# Mutating a nanobody against a clostridial acyl carrier protein

The target is an acyl carrier protein from Clostridia, possibly a single domain of the full protein. The nanobody's site is mostly helical and mixes acidic side chains with exposed hydrophobic ones.

Target: MVGIKGVIQLPESIFAKIKPVLEEQFIFEGELTLKTRFLEDLGADSLDIVQLLSDLEDMFDIKMPPEDLVNIQTVGDIVDYIARHTSPAQ

Starting nanobody: QVQLQESGGGLVQAGGSLRLSCAASGSFINIIVMGWYRQAPGKQRELVAAINDGGRLRYANSVKGRFTISRDNAANTVYLQMNSLKPEDTAVYYCNVLVLLPGGRLYEYWGQGTQVTVSS

In silico complex, binder last:
Amino acid sequence: MVGIKGVIQLPESIFAKIKPVLEEQFIFEGELTLKTRFLEDLGADSLDIVQLLSDLEDMFDIKMPPEDLVNIQTVGDIVDYIARHTSPAQ
Amino acid sequence: QVQLQESGGGLVQAGGSLRLSCAASGSFINIIVMGWYRQAPGKQRELVAAINDGGRLRYANSVKGRFTISRDNAANTVYLQMNSLKPEDTAVYYCNVLVLLPGGRLYEYWGQGTQVTVSS
């Protein structure tokens, strides 16, 4: 029975890995959540986004081209993107 | 479409300096970020430095105090002044630009890369 530690990463596990990266990069009052918005809540500019994408690509060993990310507004959106691109079979 | 012209790589002794240049051209250019990445053999490509259209800067920790990025917006050209070079700076350096197109779409363009080799 091998279902306990599968290769599929749950959104909560991905968020737990991302949260320290966001906390180091951004000064944000309150608690970061999946609903936190990059522009409106974190004040992210173009360089913040470039740096974050570079870090996440390295951390999860995936490609995150900006043209795929045009509709990303929240931390949850990034988590969902990563979950879809790190699933081993699908 | 955007074309990138890189120059300035080469072989240099440890402690030496090089200056990389990358000029961007095209029929429509709204370049919001220009920057440099590098890739050493067997490693993933890493961000070295970036500068946006407002002049804000970022550097990798490994190059802070040694490398300086600058941008000539009128010429759509980005420069990387690399001082106090170390053998661990040896890599292919890639120019990268992030372009904002009409309709709010972002596109990323990469140069062909230029080799920087730092001998001990």

All structures and binding effects here are computed predictions, and none has been measured. Numbering runs sequentially along each chain and follows no antibody scheme. Each trial mutates the reference, meaning the best design so far.

Initially, binder V33 in CDR1 rests against target S46, L47 and V50, while the binder's own framework L47 meets target Q51. CDR2 lies along the target's D45 to Q51 stretch, and CDR3 reaches target P66.

## 1. F28I and R56S

Binder F28 in CDR1 has no consistent target contact, while R56 in CDR2 lies against target D45 and L47 and forms a salt bridge with D45. Together, the mutations reduce predicted binding. No reliable pose emerges. Losing the salt bridge is a plausible cause, but the two effects cannot be separated.

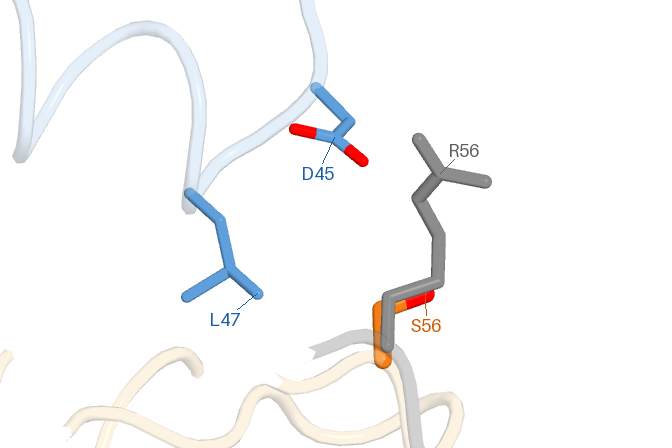
R56S near target D45 and L47, with the old side chain gray, the new one orange and target residues blue. The close-ups each come from a single predicted structure, whose polar contacts are dashed; the discussion ignores those that don't recur across predictions.

## 2. N52S

Binder N52 in CDR2 hydrogen-bonds to target S46 and touches target L47. With serine, the modelled interaction gets weaker. The binder's placement becomes uncertain, perhaps because serine is too short to maintain both contacts.

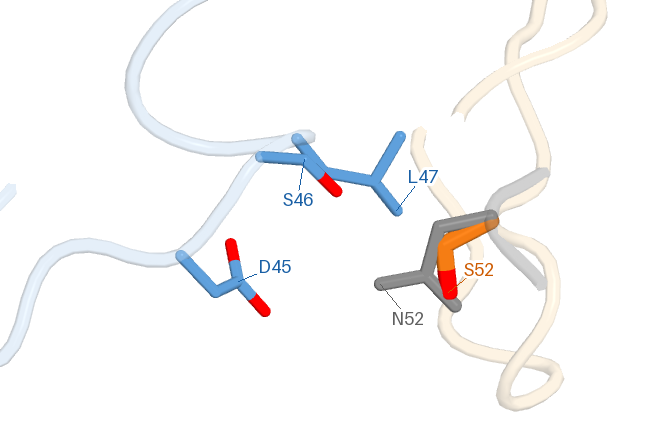
N52S overlaid on the reference pose, beside target D45, S46 and L47.

## 3. R56W

Tryptophan replaces the binder arginine that pairs with target D45 and leans on target L47. This is predicted to be damaging. There is no dependable pose to inspect, but a neutral ring presumably cannot replace a positive charge beside an aspartate.

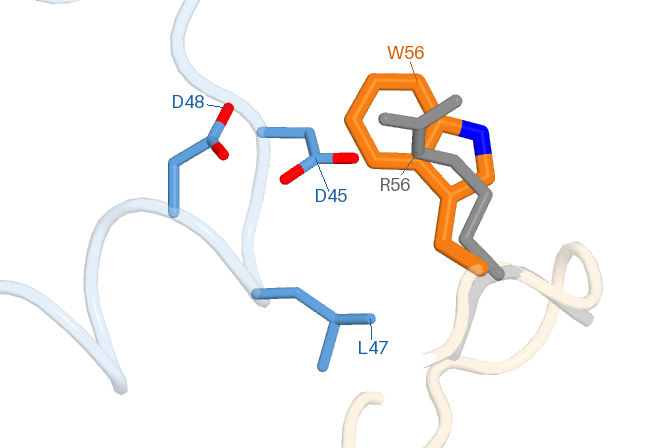
R56W superimposed on the reference pose, with target D45, L47 and D48.

## 4. L57W

Binder L57 in CDR2 only grazes target L47. Predicted binding is essentially unchanged with tryptophan, so the reference keeps leucine. The ring makes the same marginal contact, suggesting that its extra bulk finds little to cover.

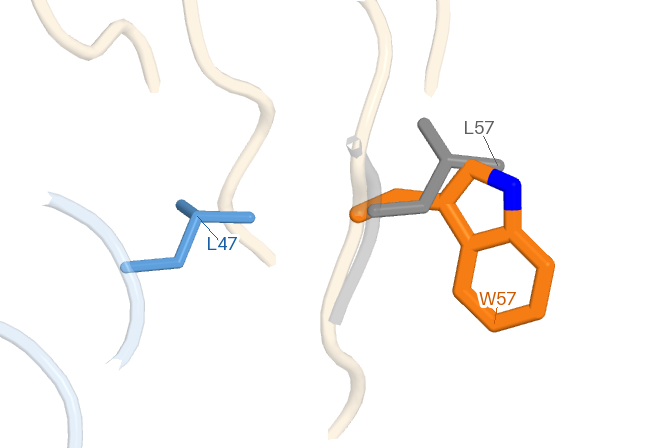
L57W beside target L47.

## 5. N52T and R58N

Binder N52 contacts target S46 and L47, while R58, also in CDR2, forms a salt bridge with target D48 and rests on Q51. The double mutant is inferior by the score. It cannot be placed reliably, and either mutation, or both, could be responsible.

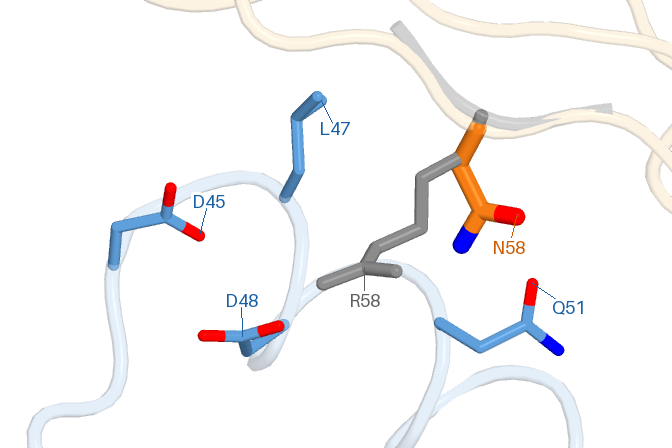
R58N from the double mutant, overlaid on the reference pose near target D45, L47, D48 and Q51.

## 6. L57Y

Tyrosine replaces binder L57, at the fringe of target L47. The mutation is predicted to be tolerated, with no clear gain, and is not kept. Contact stays minimal, so the ring and hydroxyl apparently find no useful partner.

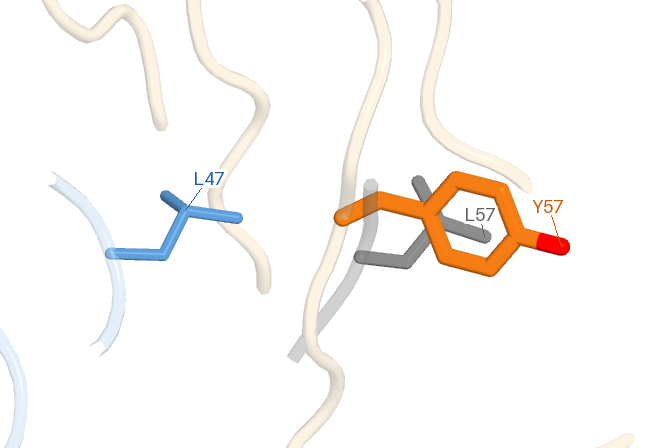
L57Y next to target L47.

## 7. R58N

Binder R58, the partner of target D48 and Q51, now becomes asparagine on its own. This is predicted to weaken binding. The pose is unresolved, leaving open whether the missing charge or the loss of arginine's long aliphatic stem matters more.

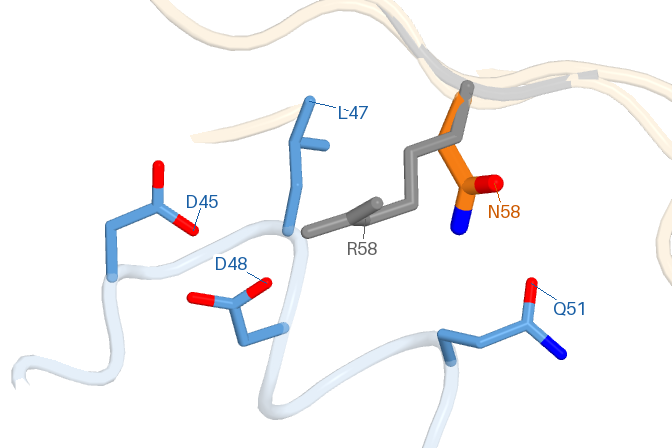
R58N laid over the reference pose, with target D45, L47, D48 and Q51.

## 8. L57I

Binder L57, which brushes target L47, becomes its beta-branched isomer. The modelled interaction is about as strong as before, and the reference stands. Isoleucine also hardly reaches the target, consistent with this side chain contributing little.

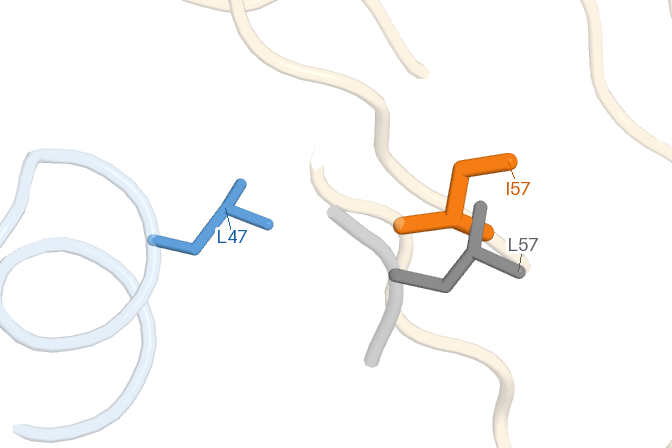
L57I alongside target L47.

## 9. Y107S

Binder Y107 in CDR3 makes only glancing contact with target E67. Serine leaves predicted binding about unchanged and is not carried forward. It skims E67 too, so the aromatic ring seems to add little in this design.

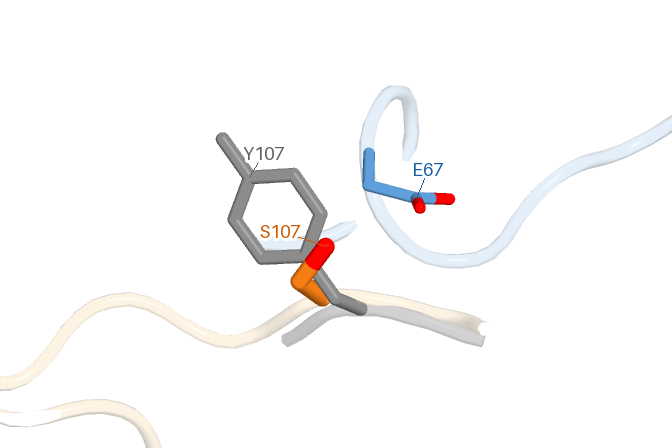
Y107S near target E67.

## 10. N52V

Valine replaces binder N52, which hydrogen-bonds to target S46 and sits against target L47. Predicted binding is reduced. No convincing pose is found, and a likely reason is that valine's side chain cannot form that hydrogen bond.

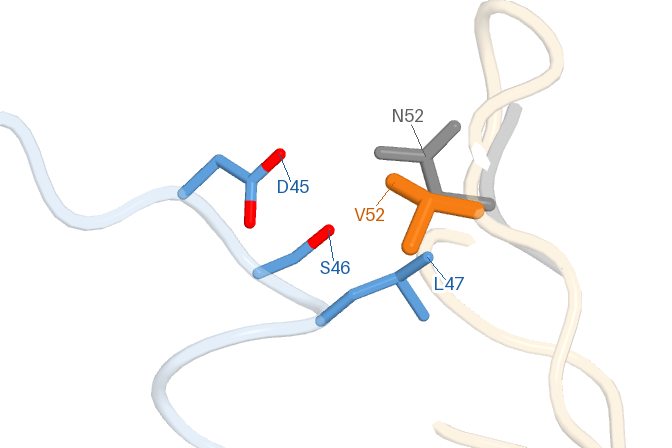
N52V overlaid on the reference pose, near target D45, S46 and L47.

## 11. R58L

Leucine takes the place of binder R58, which pairs with target D48 and touches Q51. Predicted binding is improved, and this becomes the reference.

L58 keeps the Q51 contact without the salt bridge. Elsewhere, binder L47 loses its contact with target Q51, and binder E108 now sits near the similarly charged target E67. Since asparagine and leucine both remove the charge but have opposite outcomes, nonpolar packing probably matters more here than the salt bridge.

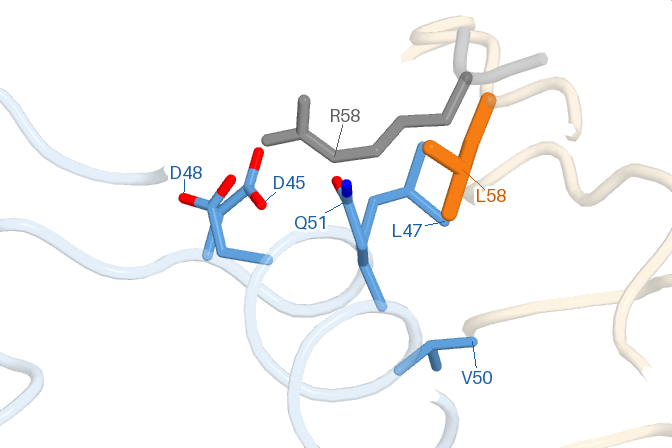
R58L among target D45, L47, D48, V50 and Q51.

## 12. E108H

Binder E108 in CDR3 rests on target P66 and makes a backbone hydrogen bond with E67, despite their neighbouring negative charges. Histidine is predicted to weaken binding.

The pose shifts, H108 meets target L53 and M64, and binder R45 is no longer close to the positive target K63. Losing the P66 and E67 contacts may cost more than relieving charge repulsion gains.

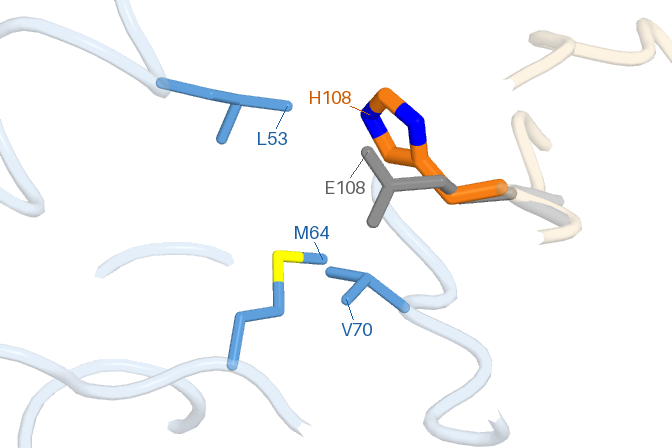
E108H with target L53, M64 and V70, the old binder overlaid on the new pose.

## 13. E108W

The same binder glutamate, in contact with target P66 and E67, becomes tryptophan. The modelled interaction gets weaker.

Again the binder moves, bringing W108 against target L53 and L69. Binder I32, R105 and W110 gain contacts with target S46, N71 and P66, respectively, while binder L98 loses target P66 and binder Y107 loses target E67. The new packing apparently does not compensate for disturbing the original CDR3 arrangement.

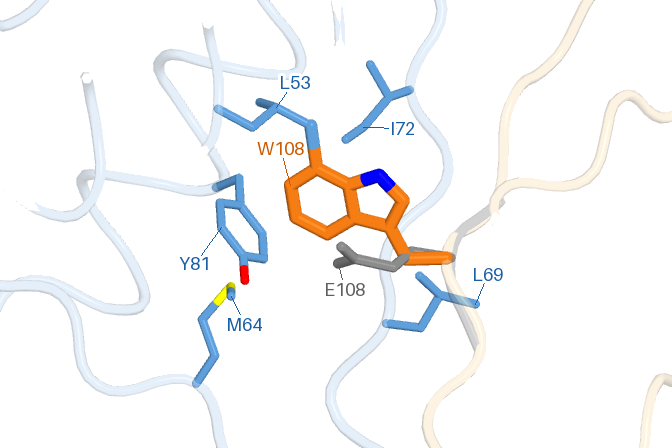
E108W with target L53, M64, L69, I72 and Y81, the old binder overlaid on the new pose.

## 14. A50L

Binder A50 in CDR2 just reaches target L47. Leucine here is predicted to be severely damaging. The complex has no trustworthy pose, possibly because the larger side chain crowds the target helix. A light contact does not necessarily mean there is room to grow.

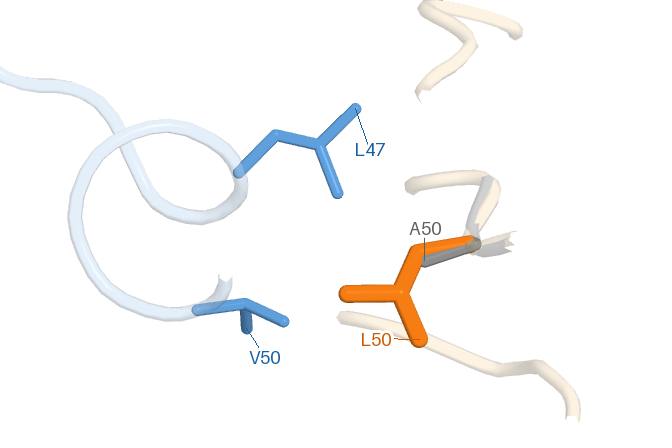
A50L superimposed on the reference pose, beside target L47 and V50.

## 15. L98W

Binder L98 in CDR3 lies against target P66. Tryptophan is predicted to strengthen binding and joins R58L in the reference.

W98 retains P66 and also reaches target I49, V50 and L53. The broad indole probably covers a hydrophobic patch that leucine cannot span, adding packing while preserving the existing contact.

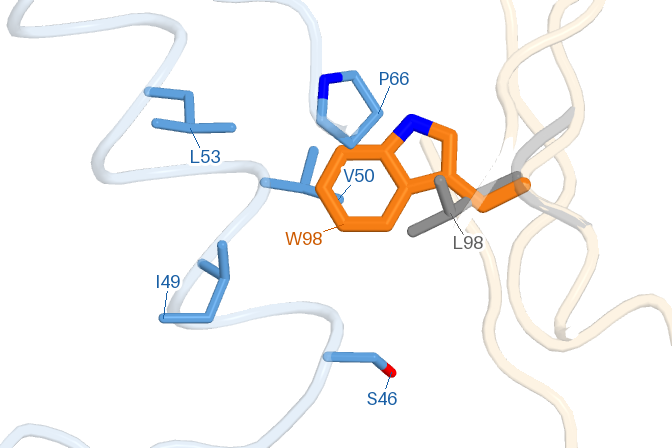
L98W with target S46, I49, V50, L53 and P66.

## 16. R56P

In the current reference, binder R56 touches target D45 and L47 and forms salt bridges with both D45 and D48. Proline greatly reduces predicted binding. The pose becomes uncertain. Like serine and tryptophan, proline removes the charge, and its constrained backbone may also distort CDR2.

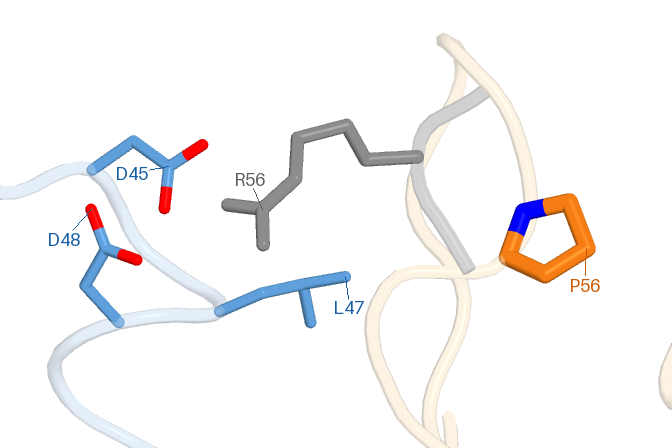
R56P laid over the reference pose, near target D45, L47 and D48.

## 17. N52G

Glycine removes the side chain through which binder N52 engages target S46 and L47. The variant is far inferior by the score. It has no well-defined pose, plausibly because both hydrogen bonding and packing are lost while the loop gains flexibility.

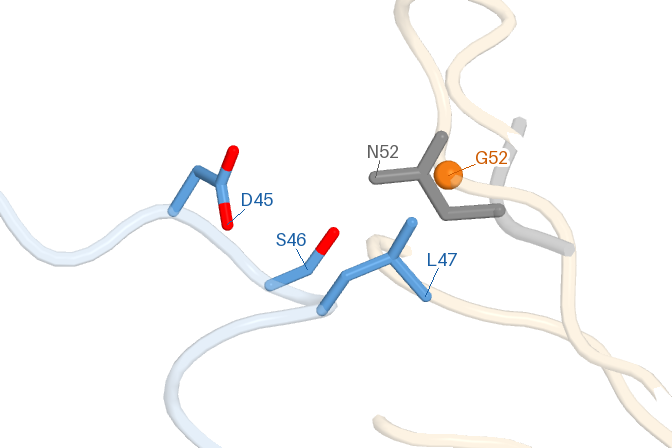
N52G beside target D45, S46 and L47.

## 18. I51V and L106I

Binder I51 in CDR2 scarcely contacts target L47, and L106 in CDR3 sits against target P66. The pair is predicted to be advantageous, and both enter the reference.

V51 still only brushes target L47, and I106 still meets P66, so the contacts do not explain the gain. Neither mutation can be credited alone.

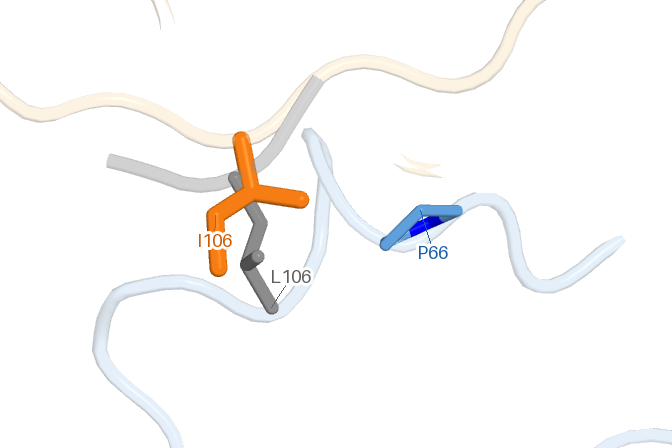
L106I next to target P66.

## The resulting design

The best design carries I51V, R58L, L98W and L106I. Its predicted binding is greatly improved over the start, although confidence in the modelled interface is moderate.

Final nanobody: QVQLQESGGGLVQAGGSLRLSCAASGSFINIIVMGWYRQAPGKQRELVAAVNDGGRLLYANSVKGRFTISRDNAANTVYLQMNSLKPEDTAVYYCNVWVLLPGGRIYEYWGQGTQVTVSS

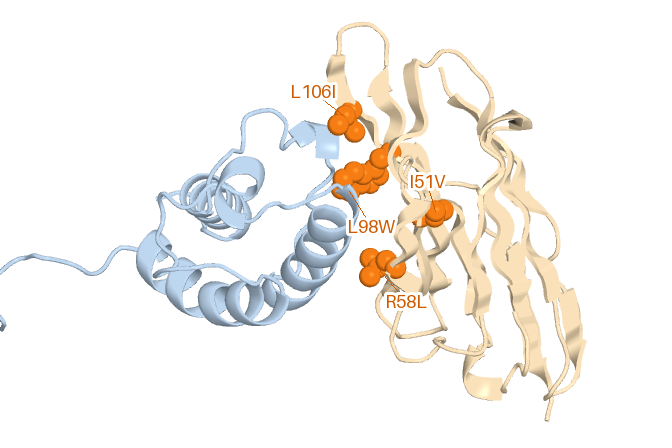
The final complex, with the target pale blue, the binder pale orange and side chains that differ from the start as orange spheres.

## What this target wants from a binder

In CDR2, the predictions favor asparagine at 52 to hydrogen-bond with target S46, arginine at 56 to pair with target D45 and D48, and a nonpolar leucine at 58 against target Q51. Binder V33 and L47, neither of which is mutated here, add packing on target V50.

In CDR3, they favor a large aromatic, tryptophan, at 98 across target I49, V50, L53 and P66. Binder I106, Y107 and E108 cover target P66 and E67, with I106 favored only as part of the pair with V51. Glutamate at 108 is preferred to histidine or tryptophan despite the nearby negative charge.

The predictions argue against replacing binder N52 or R56, putting asparagine at 58, enlarging A50 to leucine, or introducing rings at 108 that shift the pose. The substitutions tried at binder 57 and 107 make little predicted difference.